Student: The target is a DUF397 domain-containing protein from Actinomycetes, possibly just one domain of it: MRENVEFECGRSGEWRVSSFCQPGSCVEVKITPAGVLVRDSKVDAGPVLVFTDEEWIVFIAGVRAGEFDIG

The starting nanobody, numbered sequentially along its chain: QVQLVESGGGSVQAGGSLRLSCAASGTINSSYLVGWFRQAPGKEREGVAALYESVGLIYYADSVKGRFTVSLDNAKNTVYLQMNSLKPEDTALYYCAATNSRLFGPSDEGSYDYWGQGTQVTVSA

The two are predicted to dock like this:
């Protein structure tokens, strides 16, 4: 039974933030059949970037490998 | 390559309704962001509503939320703006705009590449 939103949950069509995100300052991601959207949670109706599934998959692989870690 | 033609403007009393249409010649489909903008006398043009259907993105300005509805008819290659409960403050020249850019602000006029000529909406008290 799914009671929690999780990173690997894979819910599509909704804007999501990481469960680790502190209130008020998050990267928002929307995964759709037509692409992956990214925006800043601090700006209502702010700029949106669209990526292909392939681009996103590779980005996530790099994230998991620590390639984008700060510090 | 894309031409947009608005229609459906006119005069109506406050509390009334109008439906604007934006017919596209060329390929406007669910993979385009389509937006509605308006410019009232003496004011800057502002974003009213936007729809990017294939990714499920919908935007409304706060001043029109709950009163205006944007929709797309893919078969007719036409975007609609249903305007209900109209107020004198809604009086403006209404523009349809579109883009297939992969970076956009839904209410940012600079994000849109194609523009219609505008259709006048006048709401009398």
């Amino acid at each position: 039974m799914r009671e929690n939103v999780e990173f690997e949950c894979g819910r599509s069509g909704e804007w999501r933030v990481s469960s680790f995100c502190q209130p008020g300052s998050c990267v928002e991601v929307k995964i759709t059949p037509a692409g992956v959207l990214v925006r800043d949670s601090k700006v209502d109706a702010g700029p949106v970037l669209v990526f292909t599934d392939e681009e996103w998959i590779v980005f996530i692989a790099g994230v998991r490998a620590g390639e984008f870690d700060i510090g | 390559q894309v031409q947009l033609v608005e229609s459906g403007g006119g005069s109506v009393q406050a509390g009334g309704s109008l439906r604007l249409s934006c017919a596209a010649s060329g390929t406007i489909n669910s993979s385009y962001l389509v937006g509605w903008f308006r410019q009232a006398p003496g004011k800057e043009r502002e974003g009213v509503a936007a729809l990017y259907e294939s990714v499920g993105l919908i935007y409304y300005a706060d001043s029109v939320k709950g009163r205006f509805t944007v929709s797309l008819d893919n078969a007719k290659n036409t975007v609609y703006l249903q305007m209900n409960s109209l107020k004198p403050e809604d009086t403006a020249l209404y523009y349809c705009a579109a883009t297939n850019s992969r970076l956009f602000g839904p209410s940012d006029e600079g994000s849109y590449d194609y523009w219609g000529q505008g259709t006048q909406v006048t709401v009398s008290a």

All structures and binding outcomes here are computed, not measured.

What does Arg102His do in the binder's CDR3?

Tutor: Predicted binding is reduced. Arg102 pairs backbone to backbone with target Val50, a strand residue, and also hydrogen-bonds to that backbone through its side chain. The variant has no reliable pose, but the shorter histidine may be unable to supply the side-chain bond. The starting design remains the incumbent.

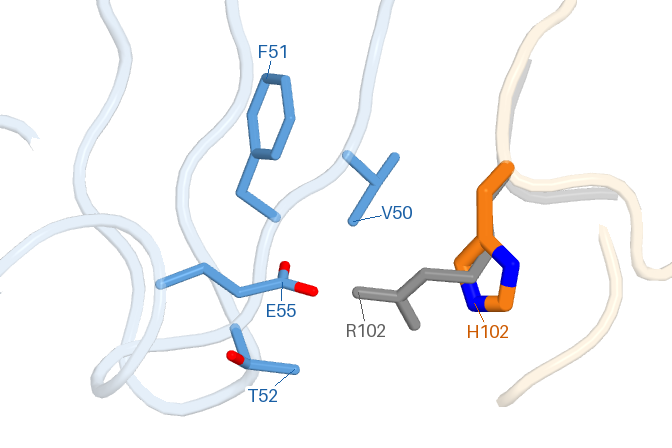
Arg102His near target Val50 and Glu55, with the old side chain gray, the new one orange and target residues blue. These views use one predicted model apiece and draw its polar contacts as dashes; some don't hold up in repeat predictions, and the text doesn't count them.

Student: What about Ser54Asp + Gly56Ser + Leu103Val + Phe104Gly?

Tutor: It ranks worse and is dropped. In the incumbent, the Gly56 backbone hydrogen-bonds to target Lys30, Leu103 rests against target Leu49, and Phe104 meets target Val48 with both backbone and ring. Shrinking both CDR3 side chains plausibly removes hydrophobic contact, though the variant's placement is uncertain and no mutation is isolated.

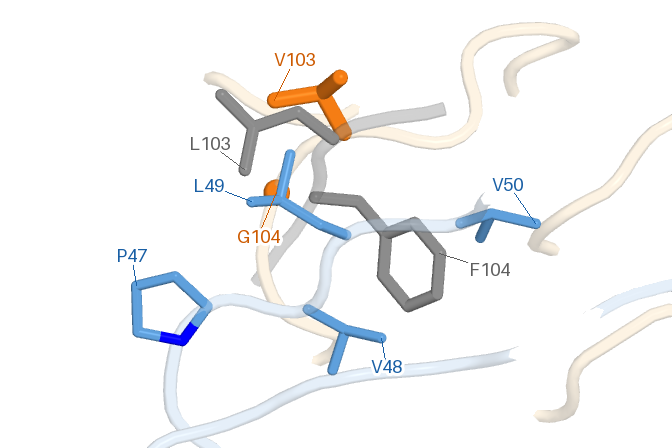
Phe104Gly and Leu103Val laid onto the earlier pose, beside target Val48, Leu49 and Val50.

Student: And Tyr52Ile, in CDR2?

Tutor: Computed binding goes down, so tyrosine stays. Tyr52 only grazes target Val50, and the variant cannot be placed with confidence, so the contacts explain little. Perhaps a flat ring supports the loop better than a branched side chain.

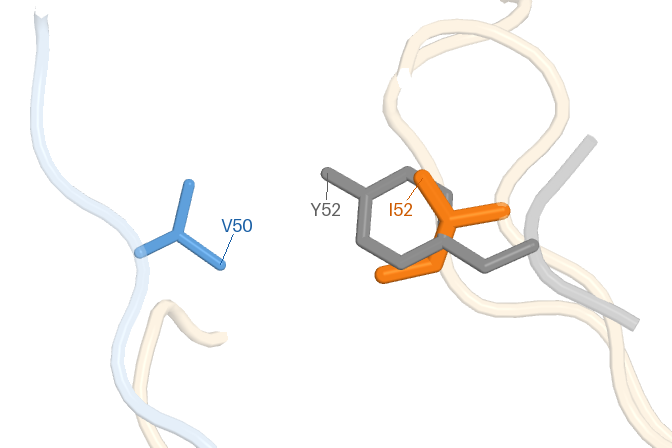
Tyr52Ile beside target Val50.

Student: What happens with Tyr52Phe?

Tutor: Predicted binding is essentially unchanged, and the incumbent stands. Phenylalanine brushes target Val50 just as tyrosine does, while binder Arg102 loses its side-chain bond to the Val50 backbone. The hydroxyl appears dispensable when the ring remains.

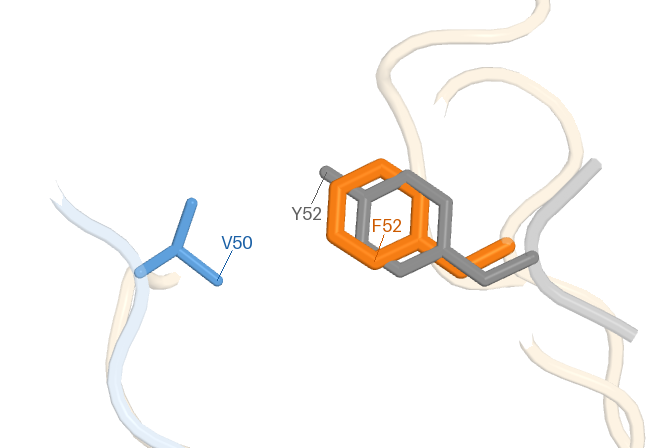
Tyr52Phe next to target Val50.

Student: How does Gly56Gln + Tyr59Phe + Phe104Leu + Ser107Arg fare?

Tutor: It is a predicted loss and is set aside. The mutations disturb Gly56, bonded to target Lys30, Phe104, lying against target Val48, and Tyr59 and Ser107, both near target Ala45. Losing glycine's flexibility or the ring at 104 could matter, but without a dependable pose neither can be singled out.

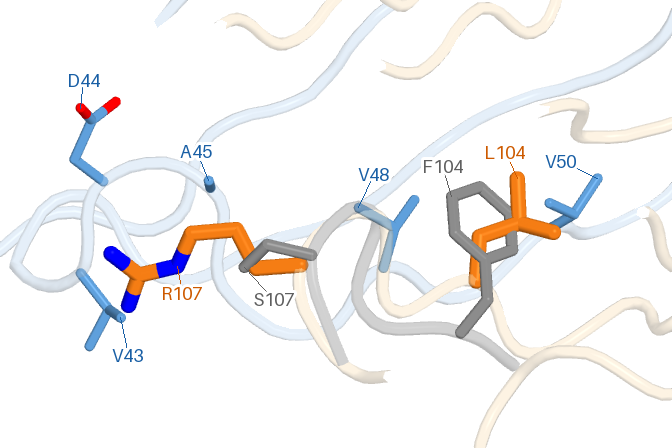
Phe104Leu and Ser107Arg laid onto the earlier pose, near target Ala45, Val48 and Val50.

Student: What does Gly105Thr do in CDR3?

Tutor: Predicted affinity increases, making this the new incumbent. Gly105 only skims Gly46 and Pro47 in a target loop, whereas threonine settles against Gly46. A target glycine leaves room for a close approach, so a small side chain probably adds contact without crowding.

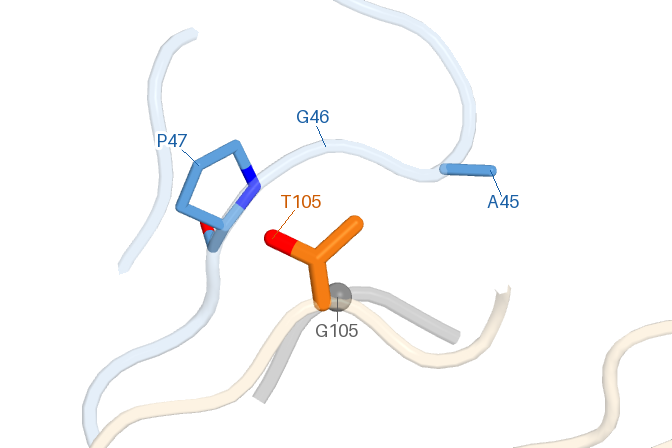
Gly105Thr beside target Ala45, Gly46 and Pro47.

Student: And Tyr52Phe + Val55Gly + Leu57Glu + Leu103Ile?

Tutor: This ranks better, and all four mutations carry forward. Gly55 gives up valine's contacts with target Ala34 and Leu37 but keeps the backbone bond to target Lys30. Phe52 now nestles against Ala34, Leu37 and Val50. Glu57 forms a backbone bond to Lys30, which leucine only grazed, while binder Gly56 loses its own. Ile103 retains the contact with target Leu49, and binder Arg102 and Pro106 gain contact with target Val50 and Val48, respectively.

Tyr52Phe alone was neutral, so removing valine may let the ring reach this hydrophobic patch, although the credit belongs to the set.

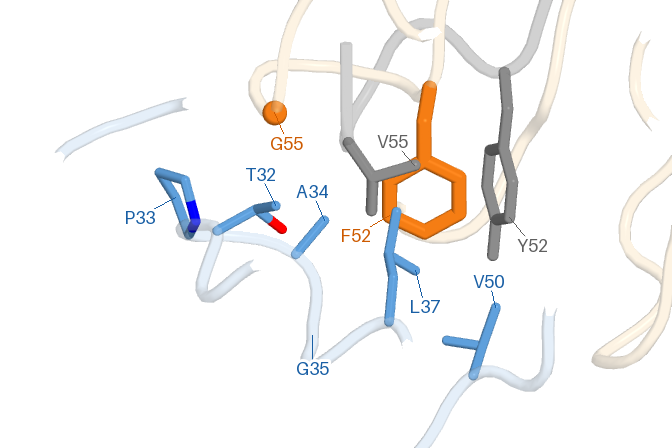
Val55Gly and Tyr52Phe near target Ala34, Leu37 and Val50.

Student: What comes of Ile58Leu + Phe104Glu + Thr105Lys + Ser107Lys?

Tutor: A large predicted loss, so none is kept. Phe104 covers target Val48 and Val50, while the other three residues touch the target only lightly in this incumbent. No trustworthy pose emerges. Putting a carboxylate against the valines is a likely cost, though the new lysines may contribute.

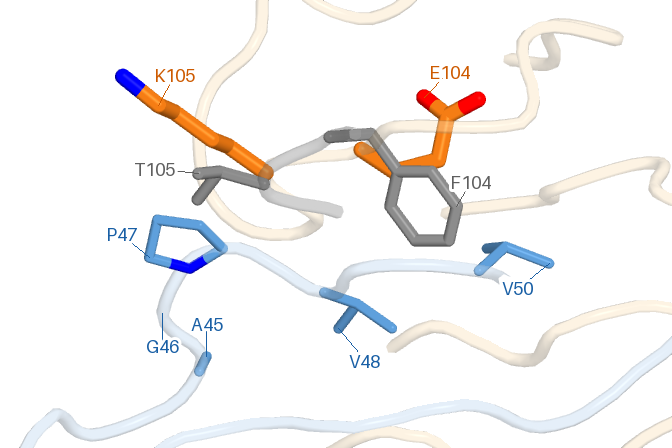
Phe104Glu and Thr105Lys near target Gly46, Pro47, Val48 and Val50.

Student: What about Ser54Gly + Ser101Pro + Arg102His + Phe104Tyr?

Tutor: Predicted binding is improved, and this becomes the incumbent. Ser54 made only glancing contact, but the Gly54 backbone hydrogen-bonds to target Thr32 and Ala34, perhaps because glycine lets the loop come closer. Pro101 just reaches target Val50, and Tyr104 preserves phenylalanine's contacts. His102 keeps the backbone pairing with Val50 but loses arginine's other contacts, including a salt bridge to target Glu55.

Elsewhere in the binder, Gly56 takes back the backbone bond to target Lys30 from Glu57, which now engages target Trp15. Tyr59 and Pro106 lose their contacts with target Ala45 and Val48, respectively. Arg102His ranked worse alone in the starting design, so its cost may be outweighed here or depend on its surroundings.

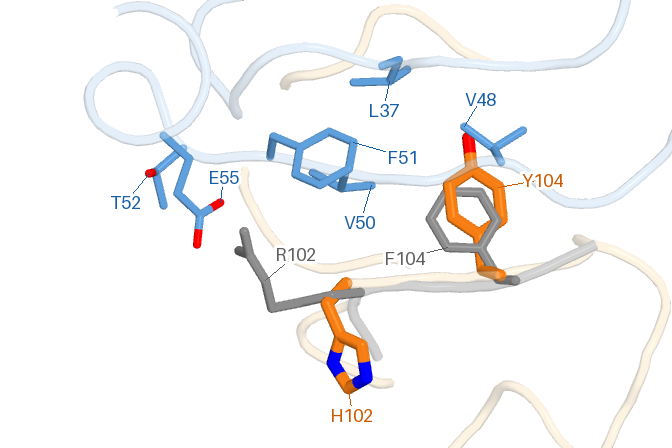
Phe104Tyr and Arg102His near target Val48, Val50 and Glu55.

Student: How about Glu57Met?

Tutor: Computed binding goes down sharply, and glutamate stays. Glu57 lies against target Trp15, hydrogen-bonds to it and forms a salt bridge with target Lys30. Methionine has a similar length but no charge. Its pose is unresolved, yet the loss suggests that the carboxylate matters in this arrangement.

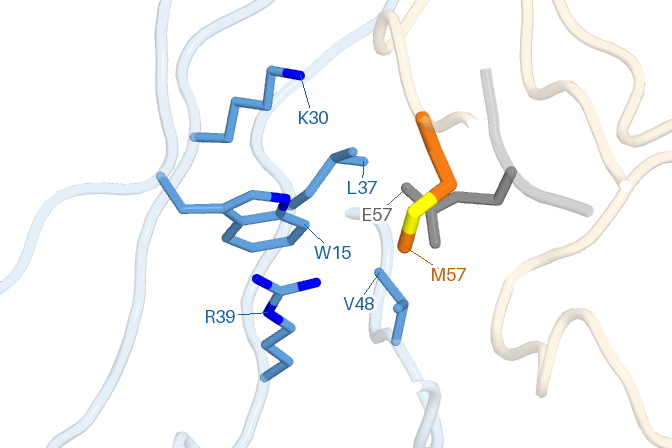
Glu57Met near target Trp15, Lys30 and Leu37.

Student: And Phe52Met?

Tutor: Predicted affinity decreases, so Phe52 is retained. Methionine still contacts target Ala34 and Leu37 but no longer Val50, and binder Glu57 stops resting against target Trp15. A broad, rigid ring seems to span this patch better than a flexible chain.

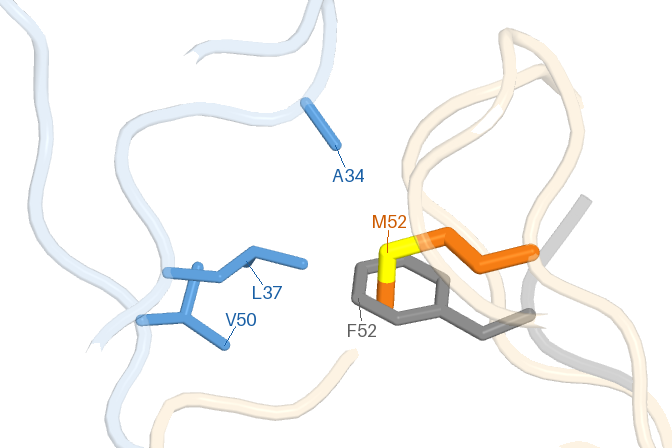
Phe52Met beside target Ala34, Leu37 and Val50.

Student: What does Phe52Leu + Gly54Ser + Gly55Val + Tyr104Phe give?

Tutor: It ranks far worse and is discarded. Leu52 makes no lasting contact where the ring did, and Ser54 loses the backbone bonds to target Thr32 and Ala34. Val55 keeps its bond to target Lys30 and adds contact with Thr32, Ala34 and Leu37, while binder Glu57 and Thr105 gain contact with target Leu37 and Gly46, respectively. These additions apparently fail to compensate. Phe104 preserves tyrosine's contacts, which points toward CDR2 as the problem.

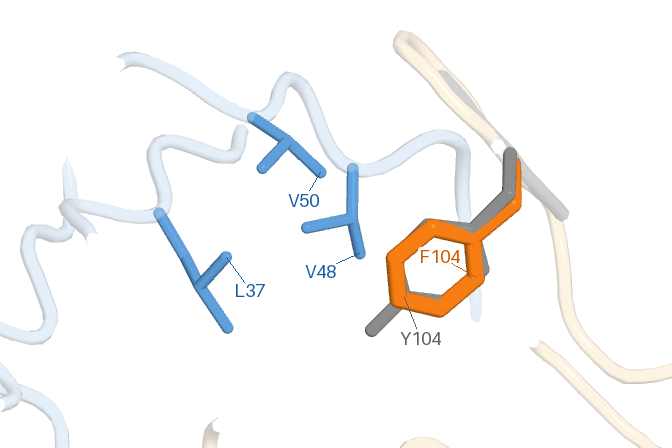
Tyr104Phe beside target Leu37, Val48 and Val50.

Student: What about Pro106Trp in CDR3?

Tutor: That is a predicted gain, and it becomes the incumbent. Neither proline nor tryptophan makes sustained contact with the target here, so the contacts do not explain it. An effect on the loop's own shape is possible.

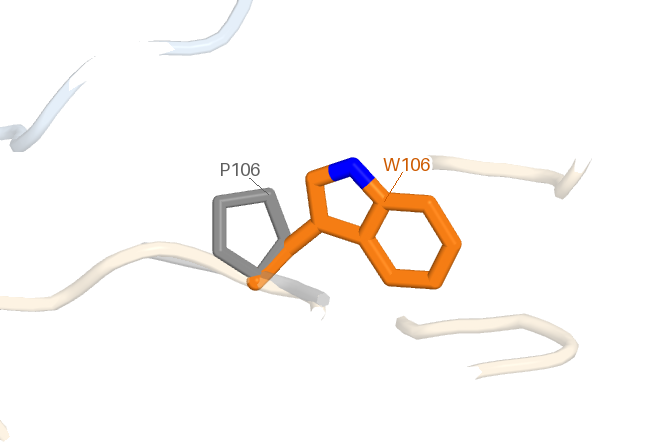
Pro106Trp, with no target residue close enough to be drawn.

Student: And Ser30Asn + Glu57Asp + Tyr59His + Tyr104Arg?

Tutor: Predicted binding is greatly reduced, leaving the incumbent in place. Binder Ser30, in CDR1, has no regular contact, and Tyr59 only brushes target Val48. Likelier causes are that aspartate is too short to reach target Trp15 and Lys30 as glutamate does, or that arginine brings charge to target Val48 and Val50. With no convincing pose, both remain guesses.

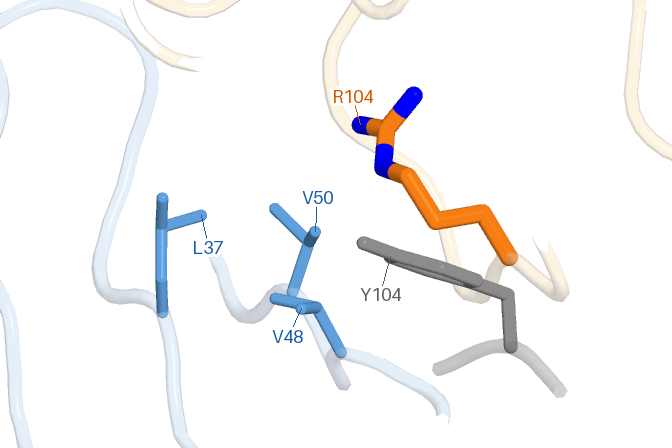
Tyr104Arg near target Leu37, Val48 and Val50.

Student: How does Gly54Met + Glu57Lys + Tyr104Ile + Thr105Lys do?

Tutor: Predicted affinity decreases steeply, and nothing carries forward. Methionine may crowd the spot where Gly54 bonds to target Thr32 and Ala34, Lys57 would face target Lys30 with like charge, and isoleucine removes the ring over target Val48 and Val50. The variant has no settled pose, and these effects cannot be separated.

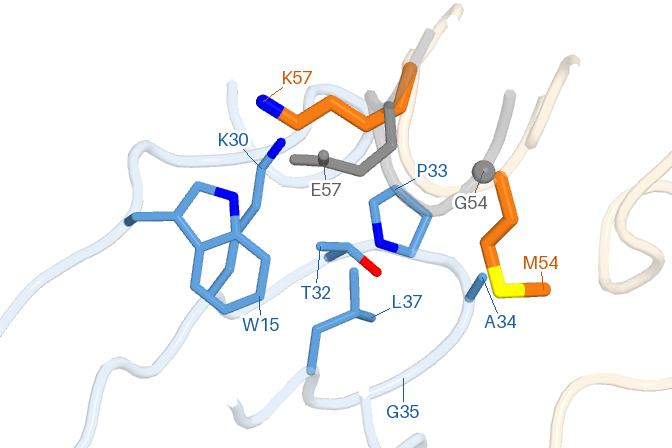
Gly54Met and Glu57Lys laid onto the earlier pose, near target Trp15, Lys30, Thr32 and Ala34.

Student: What does Tyr104Asp do?

Tutor: It produces a large predicted loss, so tyrosine stays. Tyr104 pairs with the backbone of target Val48 and covers Val48 and Val50. The new pose is uncertain, but a short, charged side chain would probably leave the valines exposed and be costly to bury. This single mutation shows the position itself matters in the predictions.

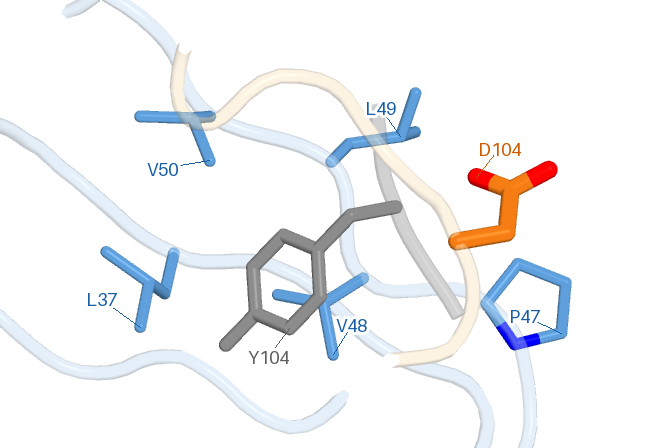
Tyr104Asp laid onto the earlier pose, beside target Leu37, Val48 and Val50.

Student: And Phe52Leu + Gly54Ser + Gly55Val + Pro101Asn?

Tutor: Computed binding goes down a long way, and the incumbent holds. The pose shifts, with Leu52 keeping only target Leu37 and Asn101 out of contact. Binder positions 54, 55 and 56 lose their backbone bonds, though Val55 leans on target Thr32 and Ala34. Binder Glu57 leaves target Trp15 and lies against Lys30 and Leu37. The same CDR2 trio also ranked far worse alongside Tyr104Phe, which implicates the trio more than Pro101Asn.

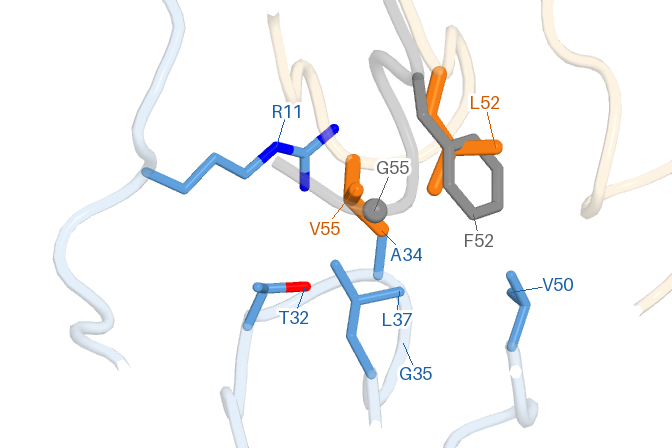
Gly55Val and Phe52Leu near target Thr32, Ala34 and Leu37, with the old binder laid onto the new pose.

Student: Which design is best overall?

Tutor: The incumbent established by Pro106Trp, which ranks far better than the start and has a confidently predicted interface. It carries Tyr52Phe + Ser54Gly + Val55Gly + Leu57Glu + Ser101Pro + Arg102His + Leu103Ile + Phe104Tyr + Gly105Thr + Pro106Trp.

Its sequence is: QVQLVESGGGSVQAGGSLRLSCAASGTINSSYLVGWFRQAPGKEREGVAALFEGGGEIYYADSVKGRFTVSLDNAKNTVYLQMNSLKPEDTALYYCAATNPHIYTWSDEGSYDYWGQGTQVTVSA

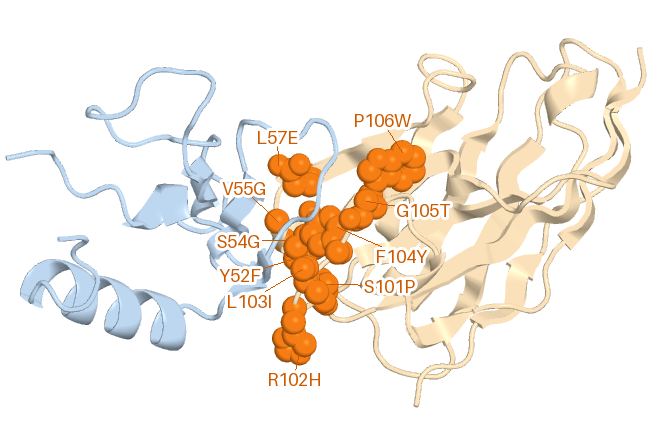
The final complex, with the target pale blue, the binder pale orange and side chains that differ from the start as orange spheres.

Student: So what does this target want from a binder?

Tutor: In CDR2, the predictions favor phenylalanine at 52 across target Ala34, Leu37 and Val50, glycines at 54 to 56 offering backbone bonds to target Thr32, Ala34 and Lys30, and glutamate at 57 engaging target Trp15 and Lys30.

In CDR3, they favor backbone pairing from 102 and 104 to target Val50 and Val48. Histidine or arginine can provide it at 102, depending on context. Position 103 suits isoleucine or leucine against target Leu49, and 104 suits tyrosine or phenylalanine over the valines. Thr105 and Trp106 each bring a predicted gain, though neither is central to the final interface.

The predictions disfavor losing the ring at 52, replacing Glu57 and putting charge at 104. Side chains at 54 to 56 also look unfavorable, though that evidence comes only from combined mutations.